Interviewer: We start from a 73-residue minibinder against the ribonuclease VapC from a Poribacteria bacterium.

The target is: MGVIFLDTSAVVKRYVTEPGSQRVRDLTADSDSHISHVTVVEYVAAVCRQGRSGRLTETQVSAAIGLFRSEAENGYGLLGVTDAVITLAASLAERHAVRGYDAVQIASALSVQAVLAPEPVTLVTADRQMCDVARVEGMSVIDPTAAV

The starting design is: MRFERIKRRKKNTKMFNIHEKATMEAYKKYKSLPKSDPKYIKARQLFFAYLEIFALVFGLDEEDVEEFLKSLE

The predicted pose of the binder on its target:
Amino acid sequence: MGVIFLDTSAVVKRYVTEPGSQRVRDLTADSDSHISHVTVVEYVAAVCRQGRSGRLTETQVSAAIGLFRSEAENGYGLLGVTDAVITLAASLAERHAVRGYDAVQIASALSVQAVLAPEPVTLVTADRQMCDVARVEGMSVIDPTAAV
Amino acid sequence: MRFERIKRRKKNTKMFNIHEKATMEAYKKYKSLPKSDPKYIKARQLFFAYLEIFALVFGLDEEDVEEFLKSLE
Repeated sequence: MGVIFLDTSAVVKRYVTEPGSQRVRDLTADSDSHISHVTVVEYVAAVCRQGRSGRLTETQVSAAIGLFRSEAENGYGLLGVTDAVITLAASLAERHAVRGYDAVQIASALSVQAVLAPEPVTLVTADRQMCDVARVEGMSVIDPTAAV
Repeated sequence: MRFERIKRRKKNTKMFNIHEKATMEAYKKYKSLPKSDPKYIKARQLFFAYLEIFALVFGLDEEDVEEFLKSLE
């Protein structure tokens, strides 16, 4: 029904139980979900980091990665990291105090919104800085950890 | 039956089917191993990890999980 773009923080919450996970799961059940192709790398790194810290067992890490990879091929709309996305991300990083990969995530979300206009697209992220930047750039945002 | 009704109620049935298929494949791999195989315990643990994520993502309660498991037998 609706269209959402998830950054890496939101994607992790779908497969790993954390604050906000139920909200992300409800949103993805009711929406067409998009991610950046860079999220494939960031998600694996984040889940593996939780394995090294002892928060997840080895088998939990393997299952979370396996299910994500299965869905990344056909379940999510994947946005490639094109020259246009990089140019926009660099402009965002120049205008805002955001990290490079956060700028790529926001630029990717804005690119999906531009392609699908006038259909509304909502960024789903648990990162306060990303929420603020995305709103300034004219994008609707949901923080799954925020009080409703 | 009940499981199929839950499946039909989800708007994003594509993601549901992908999870279901991945979980079924993990089950088949686990069940293809004799208990004496050194890989058996890890394969069983992996299947239950897939099942746990599947149930959490789609809100499957204990009865839903039980019905799904019976459908695999």

How does it sit?

Designer: Every verdict on binding here comes from a predicted interface, and the structures too are computed, not measured. The binder's second and third helices lie against the target helix running from E58 to G75. Binder I18, H19, L46, Y50 and I53 cover that face, with H19, Y50 and I53 converging on target L67. Binder K11 and N12 reach the region around target A29, and K14 and M15 sit in the loop that follows them.

Interviewer: What happens with M15R, A22L and I53A?

Designer: This candidate is predicted to be severely damaging, and no reliable pose emerges. Binder M15 rests against target R14, E71, G75 and Y76, so arginine might meet a like charge. Alanine at 53 gives up nonpolar bulk, while leucine enlarges a residue that only grazes target L67 and S70. Any of them could be responsible.

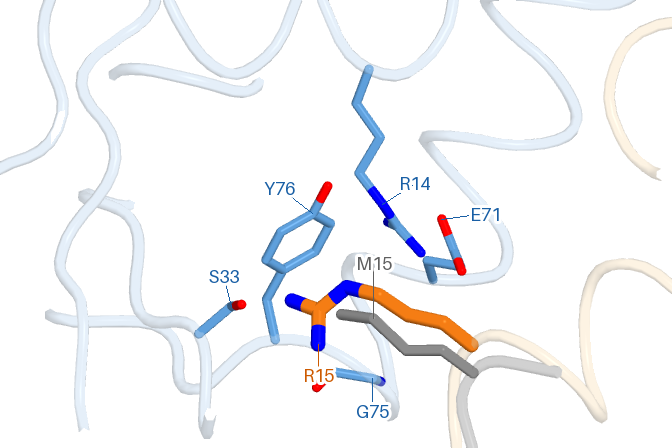
M15R is overlaid on the parent pose near target R14, E71 and Y76, with the old side chain gray, the new one orange and target residues blue. The close-ups each come from a single predicted structure, whose polar contacts are dashed; the description keeps to bonds found in a majority of the models.

Interviewer: And K11L, I18K and A49E?

Designer: They are expected to hurt badly, leaving the placement uncertain. Binder K11 touches target M1 and D30, I18 lies on target S70, E71 and N74, and A49 skims target A63. Putting charges at 18 and 49 may be costly where neighbours exclude water.

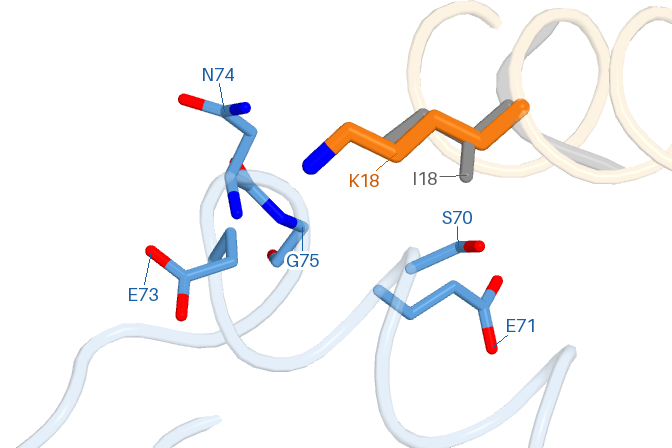
I18K is overlaid on the parent pose beside target S70, E71 and N74.

Interviewer: What about N12H, A49K and L56F?

Designer: Again the prediction is heavy damage, without a dependable pose. Binder N12 hydrogen-bonds to the backbone of target T28 and S31, which a histidine ring may not reproduce. Positions 49 and 56 also grow, so crowding is another possibility.

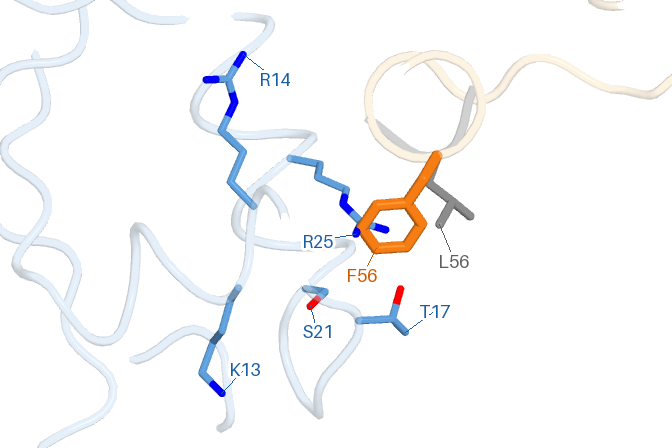
L56F is overlaid on the parent pose near target T17 and R25.

Interviewer: How do K11E, K14Q and M15F fare?

Designer: They are predicted to be damaging, and the pose is unresolved. Glutamate at 11 might repel target D30. Binder K14, which bonds to the backbone of target N74, loses its charge, and flexible M15 becomes a rigid ring. Their effects cannot be separated.

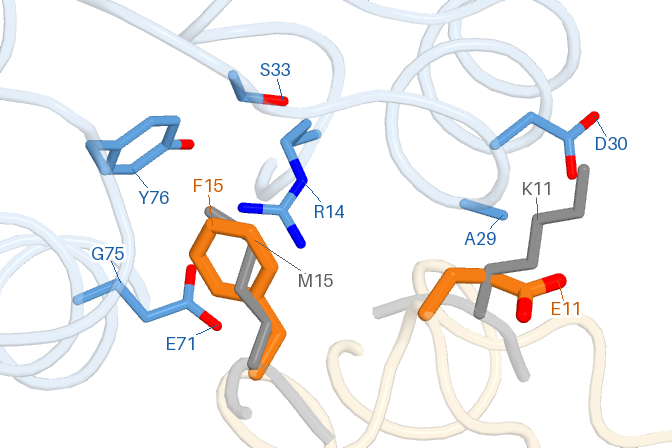
M15F and K11E are shown with target R14, D30, E71 and Y76.

Interviewer: Suppose we take H19E, A22Y and I53S.

Designer: That is expected to hurt greatly, with no trustworthy placement. Binder H19 hydrogen-bonds to target E71, so glutamate would pair two acids. Serine replaces an isoleucine nestled among target Y15, A63, A64 and L67, plausibly leaving a gap, and tyrosine adds considerable bulk at 22.

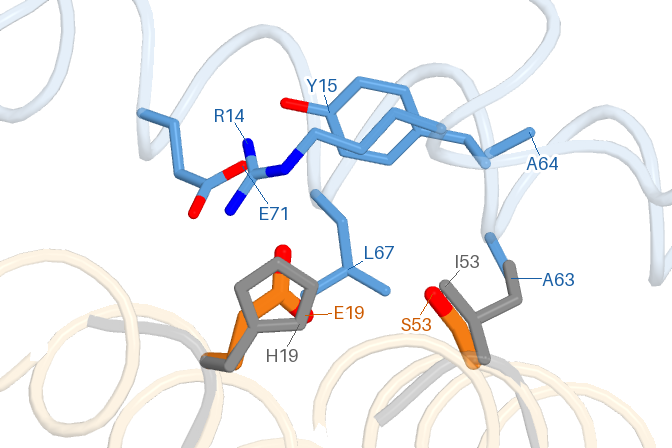
I53S and H19E are overlaid on the parent pose near target Y15, L67 and E71.

Interviewer: What does N17D do alone, in the second helix?

Designer: It is predicted to be damaging, and the pose becomes doubtful. Binder N17 has no lasting contact with the target, so contacts do not explain this.

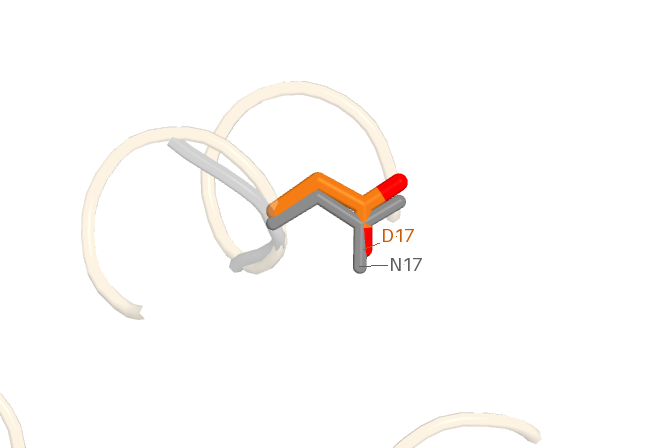
N17D is shown with no target residue close enough to draw.

Interviewer: And M15A alone, in the loop?

Designer: It too is expected to hurt, with no convincing pose. Alanine cannot span methionine's contacts with target R14, E71, G75 and Y76. That loss may matter in this background, though the loop's shape could also be involved.

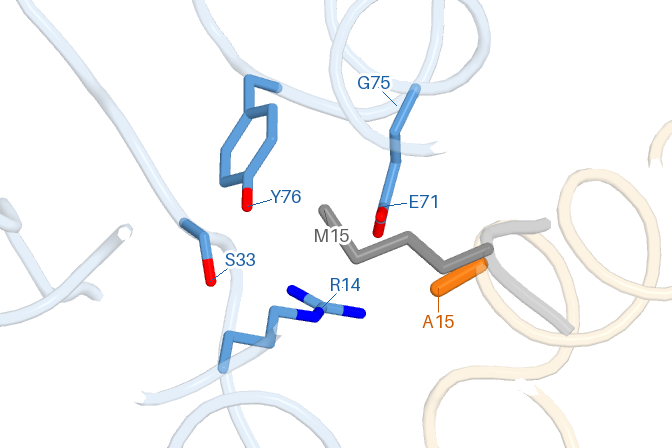
M15A is shown with target R14, E71, G75 and Y76.

Interviewer: What about L56N, in the third helix?

Designer: This mutation is predicted to be strongly advantageous and enters the parent sequence. Leucine and asparagine both only brush target T17 and R25, so no new contact accounts for it. Perhaps a small polar side chain suits this edge better than a greasy one.

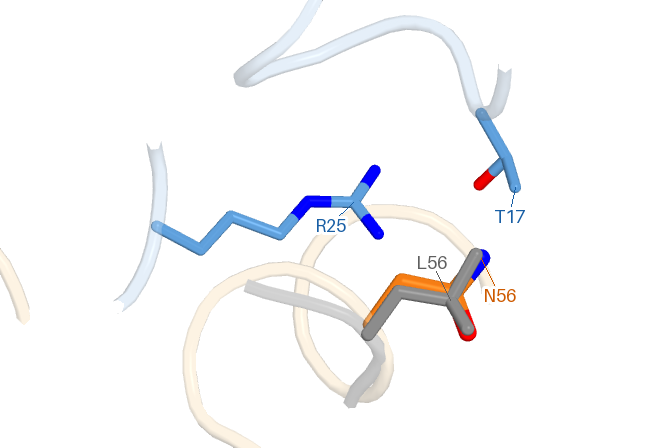
L56N is shown beside target T17 and R25.

Interviewer: From there, K14R, E52Y and F58Y?

Designer: The candidate is expected to hurt, so the parent sequence stands. Binder Y58 gains hydrogen bonds to target R14 and E71, but arginine at 14 loses the bond to target N74's backbone, and tyrosine at 52 drops a faint contact with target Q60. Added hydrogen bonds need not improve the whole.

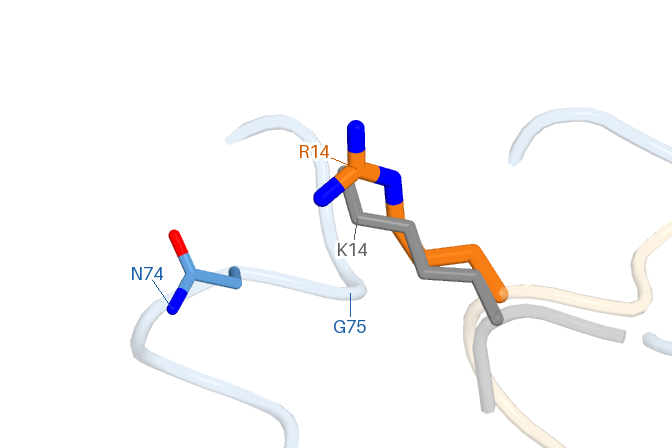
K14R is shown beside target N74 and G75.

Interviewer: How about I6V, T13A and H19L?

Designer: Together they are expected to help a great deal, and all are carried forward. Only position 19 touches the target. Leucine gives up histidine's hydrogen bond to target E71 and its contact with target Y15, but still lies against target L67 and E71. Binder Y50 adds target G66, while binder K42 loses its salt bridge to target E58. Leucine may suit the nonpolar surface around L67, though its contribution is not isolated.

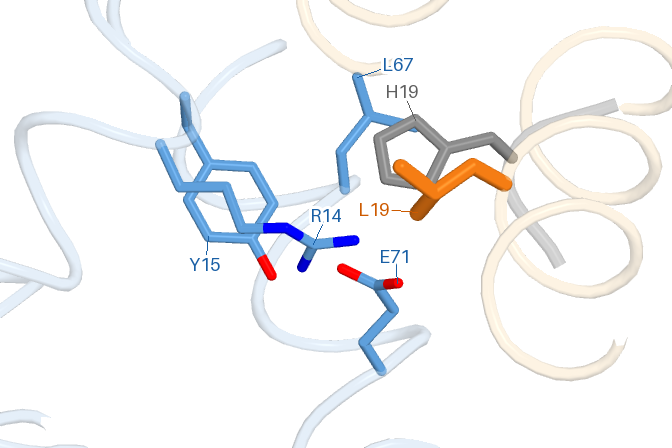
H19L is shown with target R14, Y15, L67 and E71.

Interviewer: What does Q45E do, in the third helix?

Designer: It is predicted to be tolerated, with no real change, and is not kept. Glutamate sits more loosely against target T59 than glutamine does, while binder L46 picks up that contact, perhaps compensating.

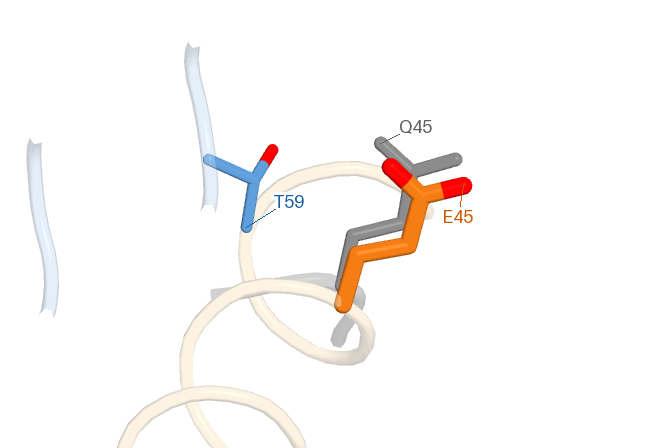
Q45E is shown beside target T59.

Interviewer: And K14S, A49Y and I53V?

Designer: Severe damage is predicted, with no settled pose. Serine shortens the residue that bonds to target N74, tyrosine may crowd target T59, Q60 and A63, and valine trims the side chain lying between target Y15 and L67. Even that conservative trim cannot be judged in this company.

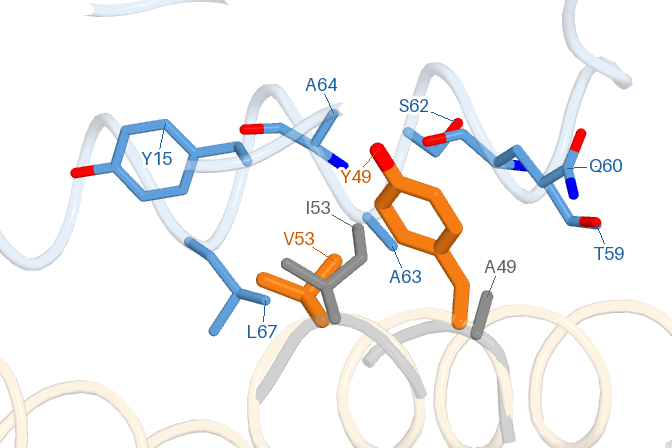
I53V and A49Y are overlaid on the parent pose near target Y15, T59, A63 and L67.

Interviewer: What about R44K, also in the third helix?

Designer: The prediction is that it is tolerated, making little difference, and the parent sequence stays. Neither side chain steadily touches the target, and the positive charge is preserved.

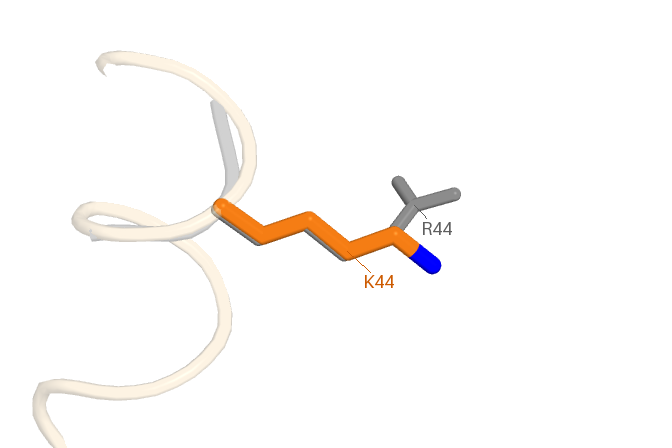
R44K is shown with no target residue close enough to draw.

Interviewer: How do K11L, Q45M and V57F fare?

Designer: They are expected to hurt substantially, and the placement is unreliable. Binder V57 sits against target R14, where phenylalanine may be too large. The other mutations remove polar groups beside target M1 and T59, so the ring is only one suspect.

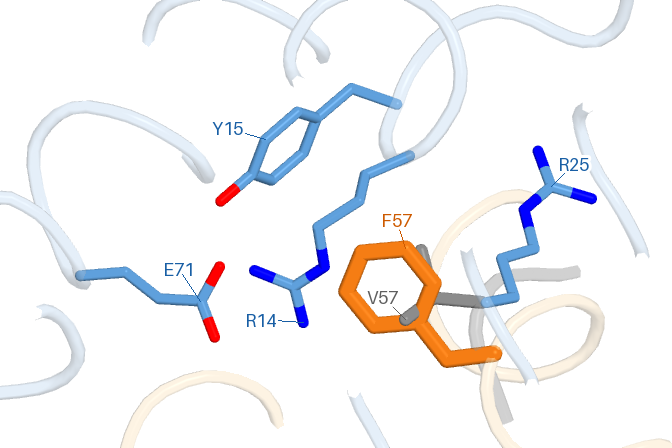
V57F is shown with target R14, Y15, R25 and E71.

Interviewer: Suppose we take M15E, I18V and K42P.

Designer: That is predicted to be very damaging. Binder E15 forms a salt bridge with target R14 but also approaches the like-charged target E71. Valine at 18 keeps target S70 and loses E71 and N74. Proline removes a faint contact with target E58 and may strain the third helix. The salt bridge does not rescue the combination.

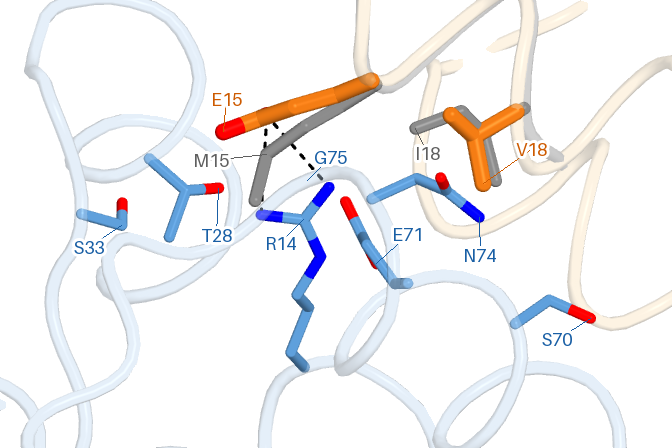
M15E and I18V are shown with target R14, S70, E71 and N74.

Interviewer: What about M15G, Q45E and E62P?

Designer: This candidate is predicted to be advantageous and becomes the parent sequence. Glycine only skims target R14 and E71, but binder K14 changes partners. It leaves target N74, bonds backbone to backbone with target A29, lies against D30 and S31, and has a salt bridge to D32. Glycine may permit a loop shape that alanine would resist. That remains an inference, because Q45E, neutral by itself earlier, comes along, as does E62P, away from the target in the fourth helix.

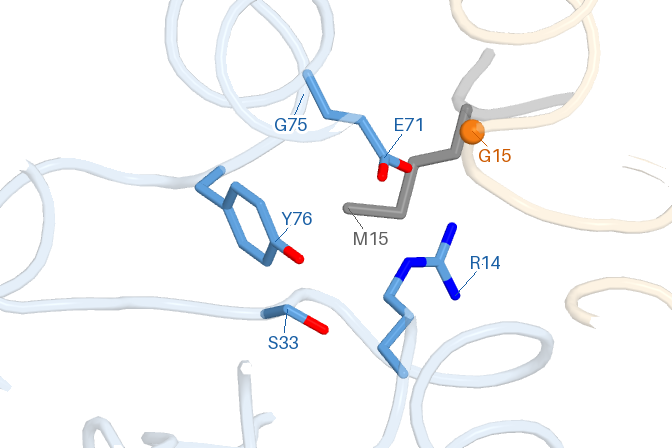
M15G is shown with target R14, E71, G75 and Y76.

Interviewer: From there, K14F, E45T and Y50W?

Designer: They are expected to hurt severely, with no credible pose. Phenylalanine cannot make the salt bridge to target D32, and tryptophan may not fit where binder Y50 covers target A63, G66 and L67. Threonine replaces a residue that hardly reaches target T59.

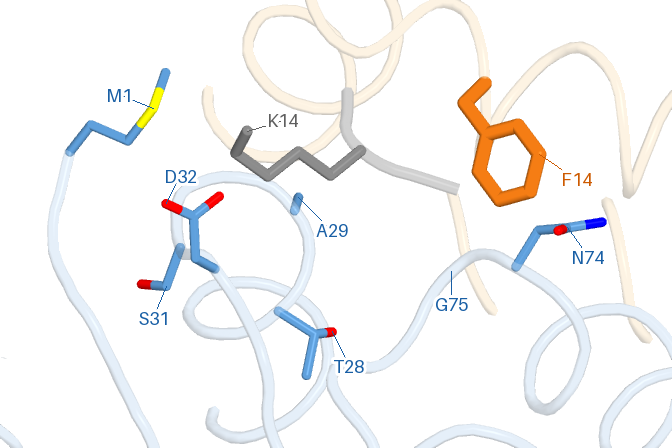
K14F is overlaid on the parent pose near target A29, S31 and D32.

Interviewer: And G15N, E45N and F58W?

Designer: The candidate is predicted to be damaging despite new contacts. Binder N15 hydrogen-bonds to target E71 and the G75 backbone, W58 reaches target A29, and position 45 still only grazes target T59. Meanwhile binder K14 returns to target N74, giving up its backbone bond to A29 and its contacts with D30 and S31. This fits the idea that glycine allows a more favorable loop arrangement, without proving it.

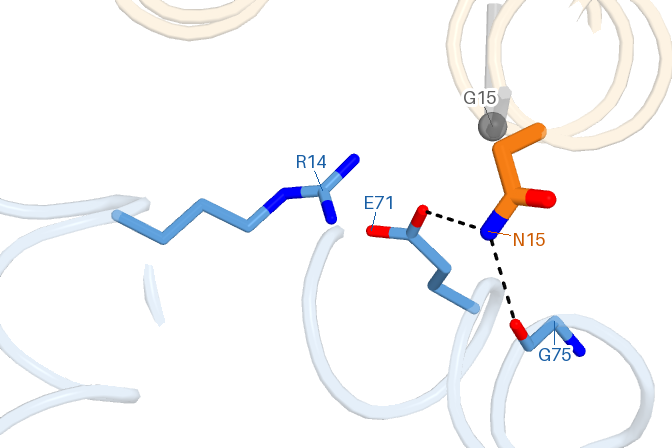
G15N is shown with target R14, E71 and G75.

Interviewer: What happens with I18R, L46R and A49L?

Designer: They are expected to hurt badly, and the pose is again uncertain. Arginines replace binder I18, on target S70, E71 and N74, and binder L46, on target S62 and A63. Both bring long, charged side chains into close contacts, and leucine at 49 may crowd target T59.

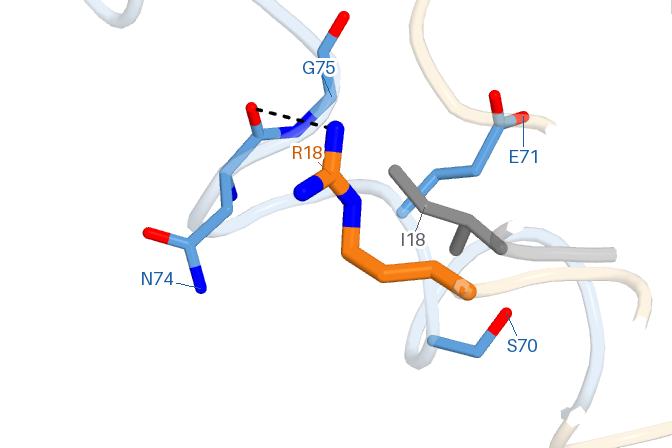
I18R is overlaid on the parent pose beside target S70, E71 and N74.

Interviewer: Which design comes out best overall?

Designer: The one carrying I6V, T13A, M15G, H19L, Q45E, L56N and E62P. It is predicted to be far better than the start, with a confidently modelled interface.

Its sequence is: MRFERVKRRKKNAKGFNILEKATMEAYKKYKSLPKSDPKYIKARELFFAYLEIFANVFGLDPEDVEEFLKSLE

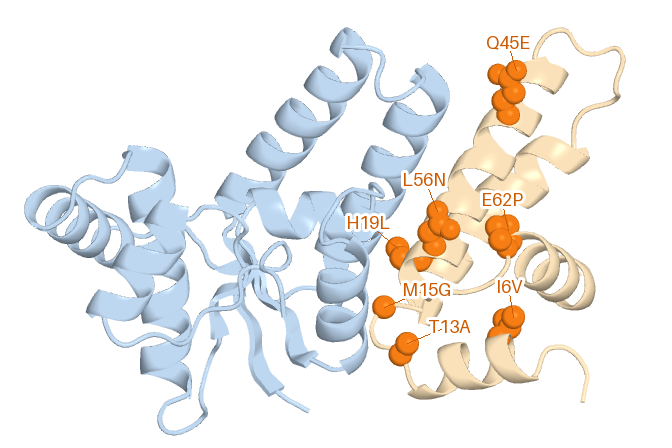
The whole final complex has the target in pale blue and the binder in pale orange, with side chains that differ from the start as orange spheres.

Interviewer: So what does this target want from a binder?

Designer: The predictions favor a close, largely nonpolar fit along the target helix from T59 to N74. Binder L19, Y50 and I53 surround target L67, I18 covers target S70, E71 and N74, and L46 meets target S62 and A63. Small A49 sits against target T59, and V57 against target R14 and Y15. In the loop, the predictions favor lysine at 14, reaching target A29 through D32, with glycine beside it. At the edge they favor asparagine over leucine at 56, the only gain traced to a single mutation.

They disfavor aspartate at 17 and, on the weaker evidence of combined mutations, charges at 18 or 46, larger residues at 49, 50 or 57, and smaller ones at 53. Nor do they reward a new hydrogen bond or salt bridge in candidates that give up established contacts nearby.